# Design review: an antibody Fv against FbpA

The target is Fur-regulated basic protein FbpA from Lysinibacillus alkalisoli: MAMRQRILTLLDQYAYDETTVSDTLDRLDNSSESLLIKRYQYLRNLVDQQHVSKKPVQMAATPSGQLKFLL

The starting Fv is: VH: DVQLVESGGGLVQPGGSRKLSCAASGFNIGYVATHWVRQAPEMGLEWVAYISAVLGKKYYGDTVKGRFTISRDNPKNTLFLQMTSLRSEDTAMYYCARIGNIRPLPKQPMEYWGQGTSVTVSS VL: NIMLTQSPSSLAVSAGERVTMSCKSTQSLLYEEVNINLLAWYQQKPGQSPKLLIYWASNRASGVPDRFTGSGSGTDFTLTINSVQPEDLAVYYCHQNLNGHTFGGGTKLEIK

The predicted pose of the binder on its target:
């Protein structure tokens, strides 16, 4: 799933504050895929800090330093 | 300060059309979900429609589906409700509302409300 | 569709009394992804727009006095007003947004 679409889905699903929304939208046009993955994890972590039962999306660095999702 | 101001109500004949506006200030209407809710005279509240934050997905109540269209003009910071095929049971005060954002959790309540605009469908 | 039934439809009490009103849902309102009940309470004073009082069953909205308490889970929810004040004259609506959006029929509170 393209990281841009996953980020947009989060912004629709969870009510982030206006600064977070605007900063994230600005980054969608100007960031590499690896930076978008870090932004996605940041948005997920804001939700997970609410101490709810839903697990954060897990990621691992590859030997080359790229992030990928753990299934 | 978050403000919502509805306009465009009035008297309309059955089968007619009317477009309501909701002018927003103090926030960007394209970043947060917004709703229409109505209240018939001496009756309770009925949810009408909403448009989602950034994707702009549109959802409708069963009683208005196919007749009403929610939309927005993000540069003008304005929400709309286009009503067509109006019936007497559409007579109501129409409110626009914005969700809260206290915490980044889903399914927020409607925290901010306008004053409403009245639509009367009568011969 | 999820239906909400509020009771009583109306009641009258003296200022300072404790008031309890009920909202019952035809389905559980528990949103399991984040473990919250998607039930809100709105107050509508005569001639005014609705005002959010309680969200997610038990959280007071900003500026809502401590005398308003929401409780319950699943299908059964309660709004309690400890020591009712004259300004609490209003109709109180519950609302769900788990599946679609539904308001209850309202409970009218009058102050003797």
């Amino acid at each position: 799933m393209a990281m841009r679409q996953r980020i947009l889905t989060l912004l629709d699903q969870y009510a982030y504050d206006e600064t977070t929304v605007s900063d994230t939208l600005d980054r969608l046009d100007n960031s590499s895929e690896s930076l978008l993955i870090k932004r996605y994890q940041y948005l997920r972590n804001l939700v997970d800090q609410q101490h709810v039962s839903k697990k954060p999306v897990q990621m691992a660095a590859t030997p080359s330093g790229q992030l990928k999702f753990l299934l | 300060d978050v403000q919502l101001v509805e306009s465009g109500g009035g008297l309309v004949q059955p089968g007619g059309s009317r477009k309501l506006s909701c002018a927003a200030s103090g926030f960007n209407i394209g970043y947060v979900a917004t709703h229409w809710v109505r209240q018939a005279p001496e009756m309770g509240l009925e949810w009408v429609a909403y448009i989602s934050a950034v994707l702009g997905k549109k959802y409708y109540g069963d009683t208005v589906k196919g007749r009403f269209t929610i939309s927005r003009d993000n540069p003008k910071n304005t929400l709309f409700l286009q009503m067509t095929s109006l019936r007497s049971e559409d007579t109501a005060m129409y409110y626009c509302a914005r969700i809260g954002n206290i915490r980044p959790l889903p399914k927020q309540p409607m925290e901010y409300w306008g004053q409403g605009t009245s639509v009367t469908v009568s011969s | 569709n999820i239906m909400l039934t509020q009771s009583p439809s109306s009641l009258a009490v003296s200022a300072g009394e404790r008031v309890t009103m009920s909202c019952k849902s035809t389905q559980s309102l528990l949103y399991e992804e984040v473990n919250i009940n998607l039930l809100a309470w709105y107050q509508q004073k005569p001639g005014q727009s609705p005002k959010l009082l309680i969200y997610w069953a038990s959280n007071r909205a900003s500026g809502v006095p401590d005398r308003f308490t929401g409780s319950g889970s699943g299908t059964d929810f309660t709004l309690t007003i400890n020591s009712v004040q004259p300004e609490d004259l209003a109709v109180y609506y519950c609302h769900q947004n788990l599946n679609g959006h539904t308001f209850g029929g309202g409970t009218k509170l009058e102050i003797k």

All structures and binding outcomes here are computed predictions, and none has been measured in an assay. Binder residues carry the prefix HC (heavy chain) or LC (light chain), and residues without a prefix belong to the target. Numbering is sequential along each chain and follows no antibody scheme.

The site is mostly helical. It comprises a stretch from Q5 to Q13, a loop from Y14 to D17, a helical face bearing E18, V21, S22 and L25, and a patch formed by L46, V47, Q50 and H51. In the starting design, which is the first lead, CDR-H2 gathers around D12, CDR-H1 covers the face from E18 to L25, and CDR-H3 reaches from the target's loop to Q50.

## CDR-H2 and CDR-H1 on the target helices

Trial 1 makes HC A53K in CDR-H2. Compared with the current lead, this binder shows a predicted loss of affinity. The alanine only grazes L11 and D12, and with lysine the complex cannot be placed reliably. A positive charge near D12 might seem attractive, but there may be too little room for so long a side chain.

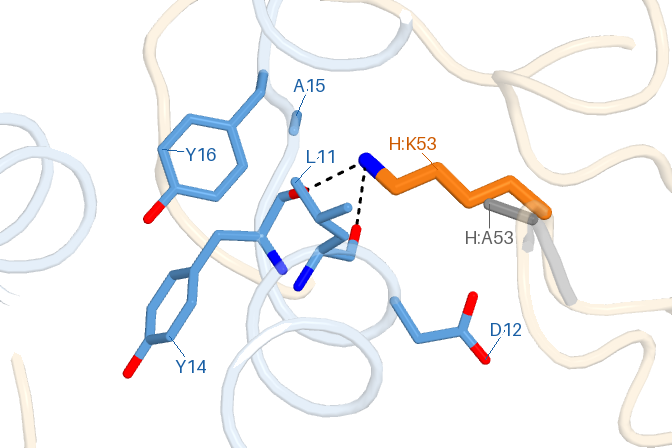
HC A53K is shown with the old side chain in gray, the new one in orange, and target residues L11, D12, Y14, A15 and Y16 in blue. These views use one predicted model apiece and draw its polar contacts as dashes; the text counts only contacts that most of the models share.

Trial 2 makes HC L55M in the same loop, and one would expect this variant to bind about as tightly as the current lead. Like leucine, methionine rests against L8 and D12 and hydrogen bonds to D12 through its backbone. The similarly sized nonpolar side chains appear interchangeable, and leucine stays.

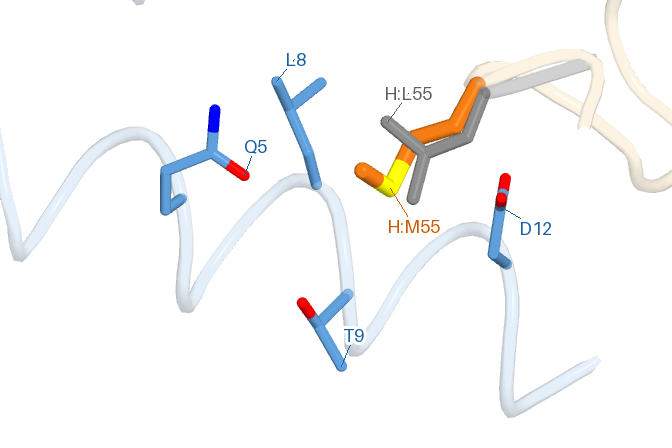
HC L55M is shown beside Q5, L8, T9 and D12.

In trial 3, with HC Y31G in CDR-H1, predicted recognition of the target is poorer. The tyrosine lies across E18, V21, S22 and L25, whereas glycine scarcely reaches V21. Uncovering this helical face probably accounts for the loss.

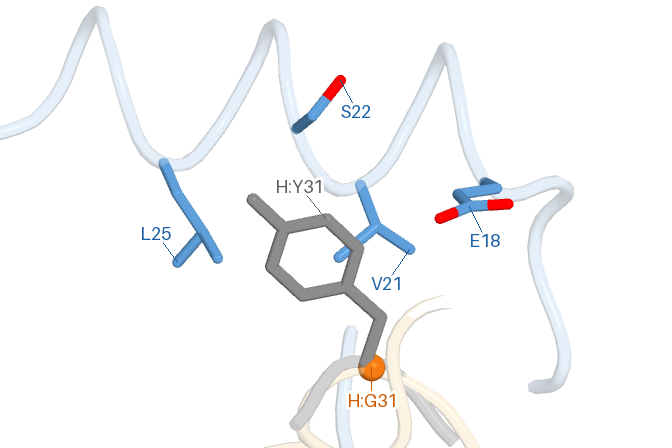
HC Y31G is shown opposite E18, V21, S22 and L25.

## CDR-H3 and the light-chain rim

Trial 4 introduces HC Q108F in CDR-H3, with essentially no change in predicted affinity from the current lead. Glutamine sits against A15, while phenylalanine only brushes it. The ring seems to find no nonpolar surface to exploit, and glutamine is retained.

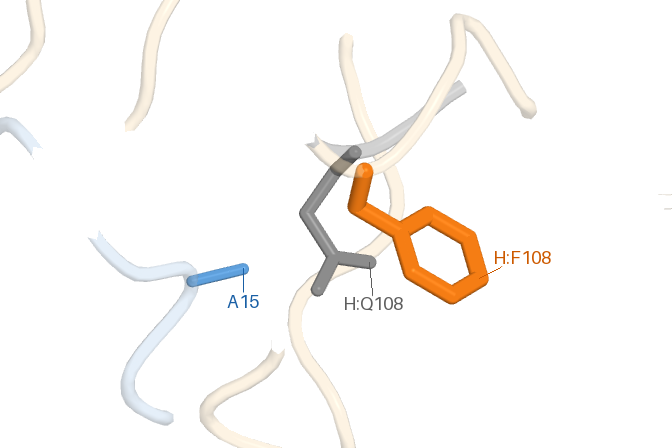
HC Q108F is shown near A15, with the old binder laid onto the new pose.

Trial 5 makes HC P104I, also in CDR-H3, and the variant is expected to bind more tightly than the current lead. Proline contacts Y16, L46, V47 and Q50. Isoleucine keeps these and adds Y14, although neighboring HC R103 stops packing against Q50. The branched side chain probably fills this largely aromatic and aliphatic patch more fully, and releasing proline's backbone constraint may also help. HC P104I is carried forward.

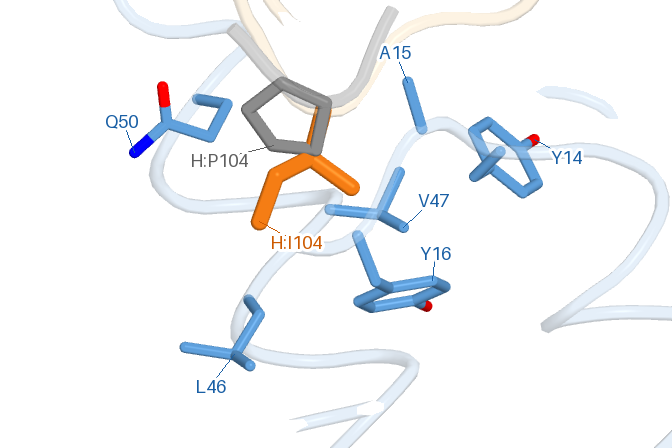
HC P104I is shown among Y14, A15, Y16, L46, V47 and Q50, with the old binder laid onto the new pose.

In trial 6, LC E33D in CDR-L1 leaves modelled recognition intact. The glutamate makes only glancing contact with F69, outside the main site, and the shorter aspartate has no lasting partner. The pose shifts without evident benefit, which suggests that the F69 contact matters little. The current lead is unchanged.

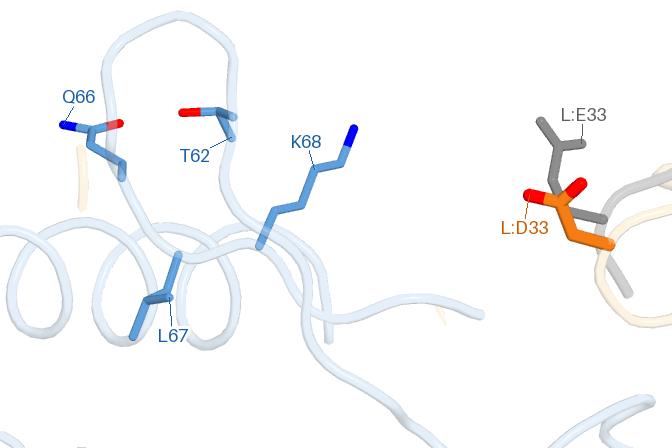
LC E33D is shown with T62, Q66, L67 and K68.

## The V21 face and the surroundings of D12

Trial 7 makes HC Y31N, and the binder shows lower computed affinity than the current lead. Asparagine touches V21 and hydrogen bonds to S22, while HC N28 comes to rest on E18, but the tyrosine's broad coverage from E18 to L25 is gone. Taken with the glycine result, this suggests that the position needs a large packing surface, which a hydrogen bond does not replace.

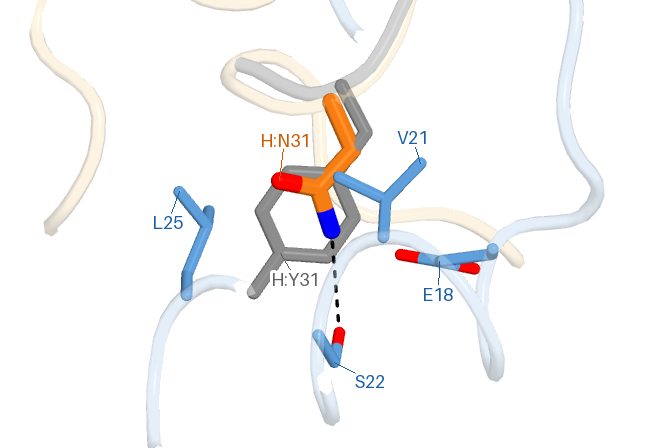
HC Y31N is shown against E18, V21, S22 and L25.

Trial 8 makes HC A53S, which one would expect to bind more tightly than the current lead. In that lead, the alanine hydrogen bonds to D12 through its backbone. Serine preserves this bond and adds hydrogen bonds to D12 and to the backbone of L11. A hydroxyl appears small enough to fit where lysine may not, while satisfying nearby polar groups. HC A53S joins HC P104I in the current lead.

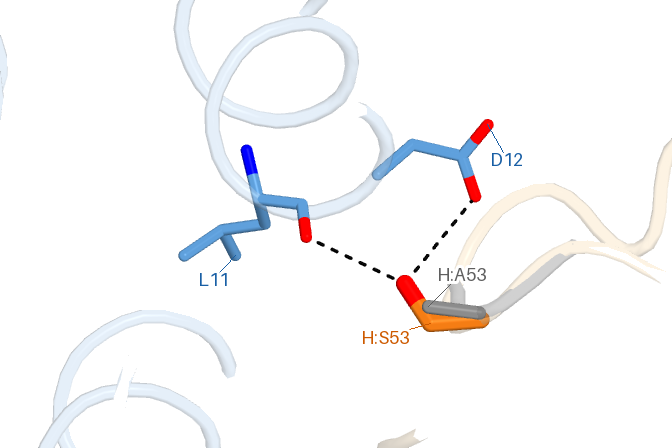
HC A53S is shown next to L11 and D12.

In trial 9, with HC S52Y at the adjacent position, predicted recognition is far poorer. The serine hydrogen bonds to D12, and the tyrosine variant yields no trustworthy bound arrangement. Tyrosine also has a hydroxyl, but carries it at the end of a bulky ring, which probably breaks the short-range bond and crowds the loop.

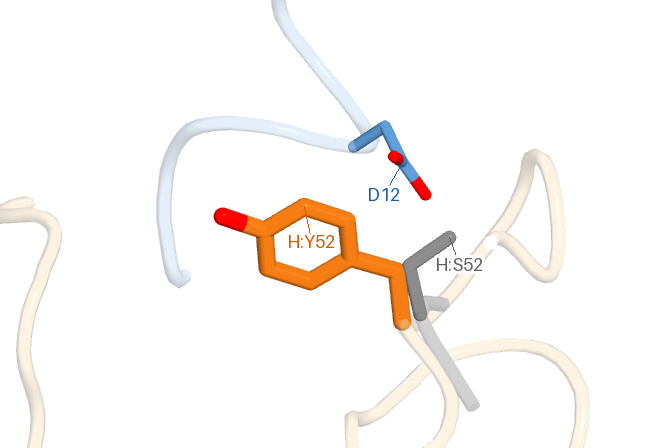
HC S52Y is shown with D12.

Trial 10 introduces HC L55R, and the binder is predicted to lose affinity relative to the current lead. Arginine keeps leucine's contacts with L8 and D12, including the backbone hydrogen bond, but gains no salt bridge to D12. Meanwhile, HC V54 loses its packing against D12. A long, charged side chain may suit L8 poorly and unsettle the neighboring valine.

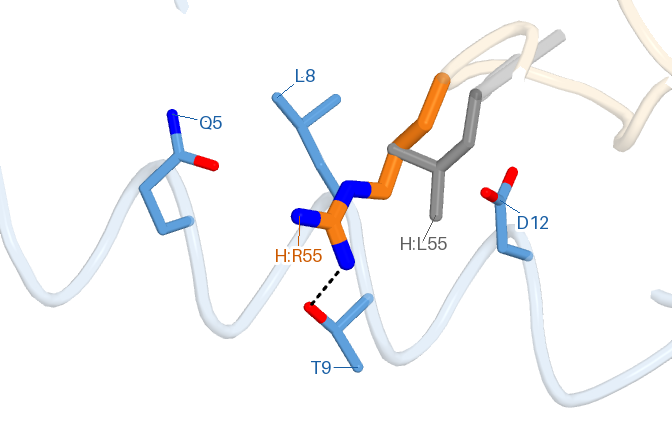
HC L55R is shown alongside Q5, L8, T9 and D12.

Trial 11 makes HC V54A in CDR-H2, and this variant is expected to bind far more weakly than the current lead. Valine nestles against L8, L11 and D12. Alanine keeps the backbone hydrogen bond to D12 but packs only against L11. So large a penalty for removing two methyl groups suggests that close nonpolar packing here anchors the loop.

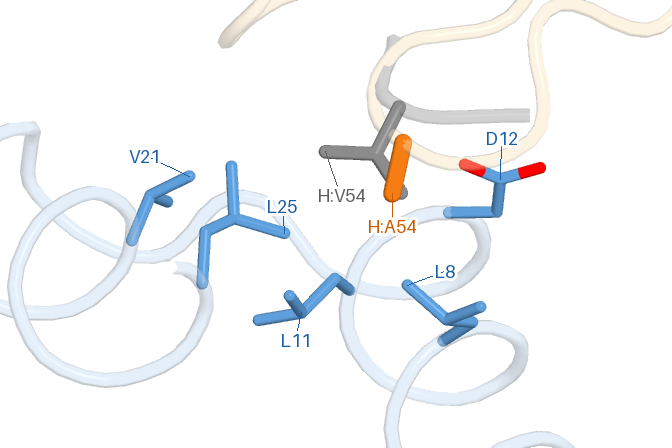
HC V54A is shown with L8, L11, D12, V21 and L25.

## The target loop and the third CDRs

In trial 12, with HC N101R in CDR-H3, predicted recognition is better. Asparagine contacts only A15, whereas arginine extends along A15, D17 and E18 and hydrogen bonds to the backbone of Y16. Its reach probably explains the gain, and its charge should suit this acidic stretch, although no salt bridge is modelled. HC N101R is carried forward with HC A53S and HC P104I.

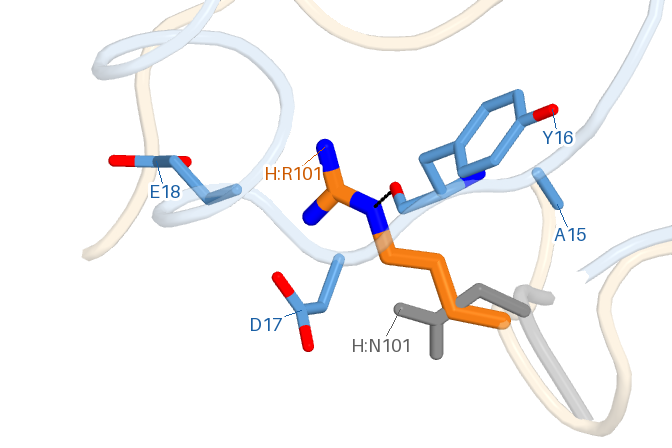
HC N101R is shown beside A15, Y16, D17 and E18.

Trial 13 makes LC L98Y in CDR-L3, and computed affinity is about the same as for the current lead. Neither leucine nor tyrosine holds a persistent contact with the target, so the ring apparently has nothing to engage. Leucine stays.

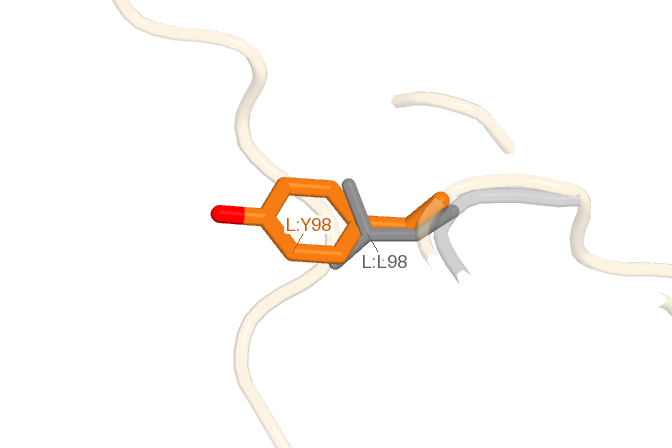
LC L98Y is shown with no target residue close enough to be drawn.

## The flanks of CDR-H1 and CDR-H2

Trial 14 makes HC F27R in CDR-H1, and one would expect far weaker binding than with the current lead. Both side chains merely skim E18, so target contacts do not explain the result. A phenylalanine here commonly packs into the antibody itself and supports CDR-H1, and a charged replacement may disturb that support.

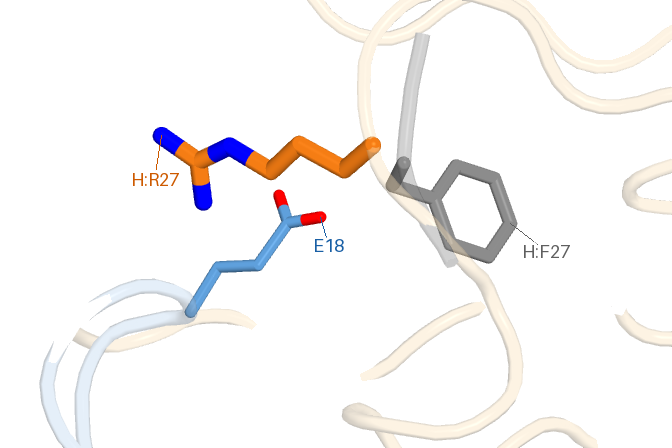
HC F27R is shown near E18.

In trial 15, with HC L55F, modelled recognition is poorer than for the current lead. Phenylalanine retains leucine's contacts with L8 and D12 and adds T9, but HC V54 loses its contact with L8. Both phenylalanine and arginine thus cost the valine some packing, whereas methionine is tolerated in the starting design. The position seems to suit a medium-sized nonpolar side chain that leaves its neighbor undisturbed.

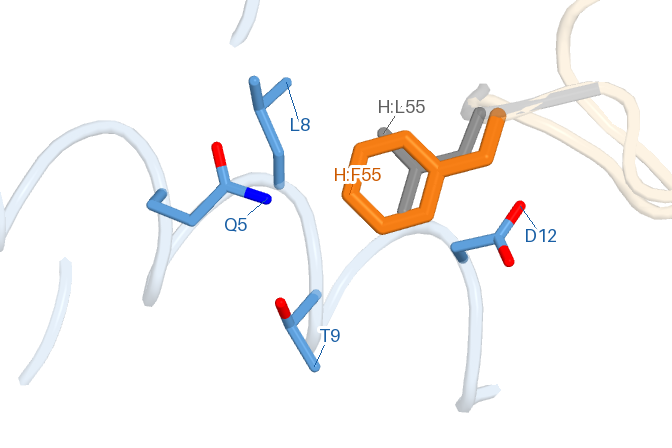
HC L55F is shown next to Q5, L8, T9 and D12.

## The assembled interface

The best design overall carries HC A53S, HC N101R and HC P104I: VH: DVQLVESGGGLVQPGGSRKLSCAASGFNIGYVATHWVRQAPEMGLEWVAYISSVLGKKYYGDTVKGRFTISRDNPKNTLFLQMTSLRSEDTAMYYCARIGRIRILPKQPMEYWGQGTSVTVSS VL: NIMLTQSPSSLAVSAGERVTMSCKSTQSLLYEEVNINLLAWYQQKPGQSPKLLIYWASNRASGVPDRFTGSGSGTDFTLTINSVQPEDLAVYYCHQNLNGHTFGGGTKLEIK

It is predicted to bind far better than the starting Fv, and its interface is modelled with confidence. In this complex HC I104 contacts Y14, Y16, L46 and Q50, though no longer V47. HC R103 hydrogen bonds to Q50, HC L105 rests on Q50, and HC P106 lies against Q13 and Y14. The backbone of HC N28 hydrogen bonds to E18, and the light chain contributes only LC V34 against H51.

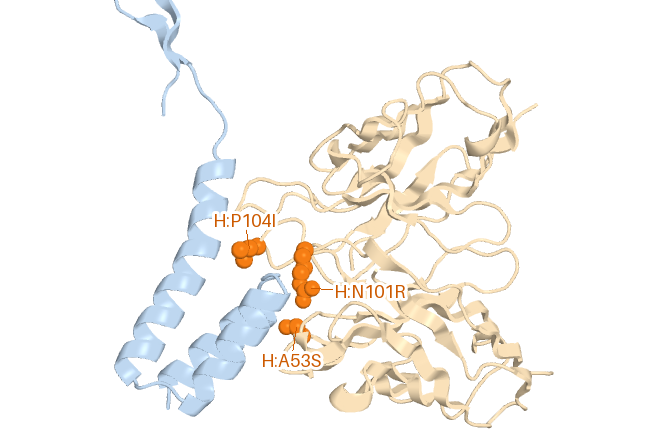
The whole final complex is shown with the target in pale blue, the binder in pale orange, and the side chains that differ from the start as orange spheres.

The predictions favor a binder whose heavy chain surrounds D12 with hydrogen bonds and packs closely beside them. That means small hydroxyl side chains at HC 52 and HC 53, valine at HC 54, and leucine or methionine at HC 55. They also favor a broad ring such as tyrosine at HC 31 over the V21 face, a long cationic side chain at HC 101 along D17 and E18, and a branched hydrophobe at HC 104 against Y14, Y16 and L46.

The mutations tried at HC 108, LC 33 and LC 98 offer no predicted gain. The changes to avoid, on the computed evidence, are adding bulk at HC 52 or HC 53, shrinking HC Y31 or HC V54, placing arginine or phenylalanine at HC 55, and replacing HC F27 with a charged residue such as arginine.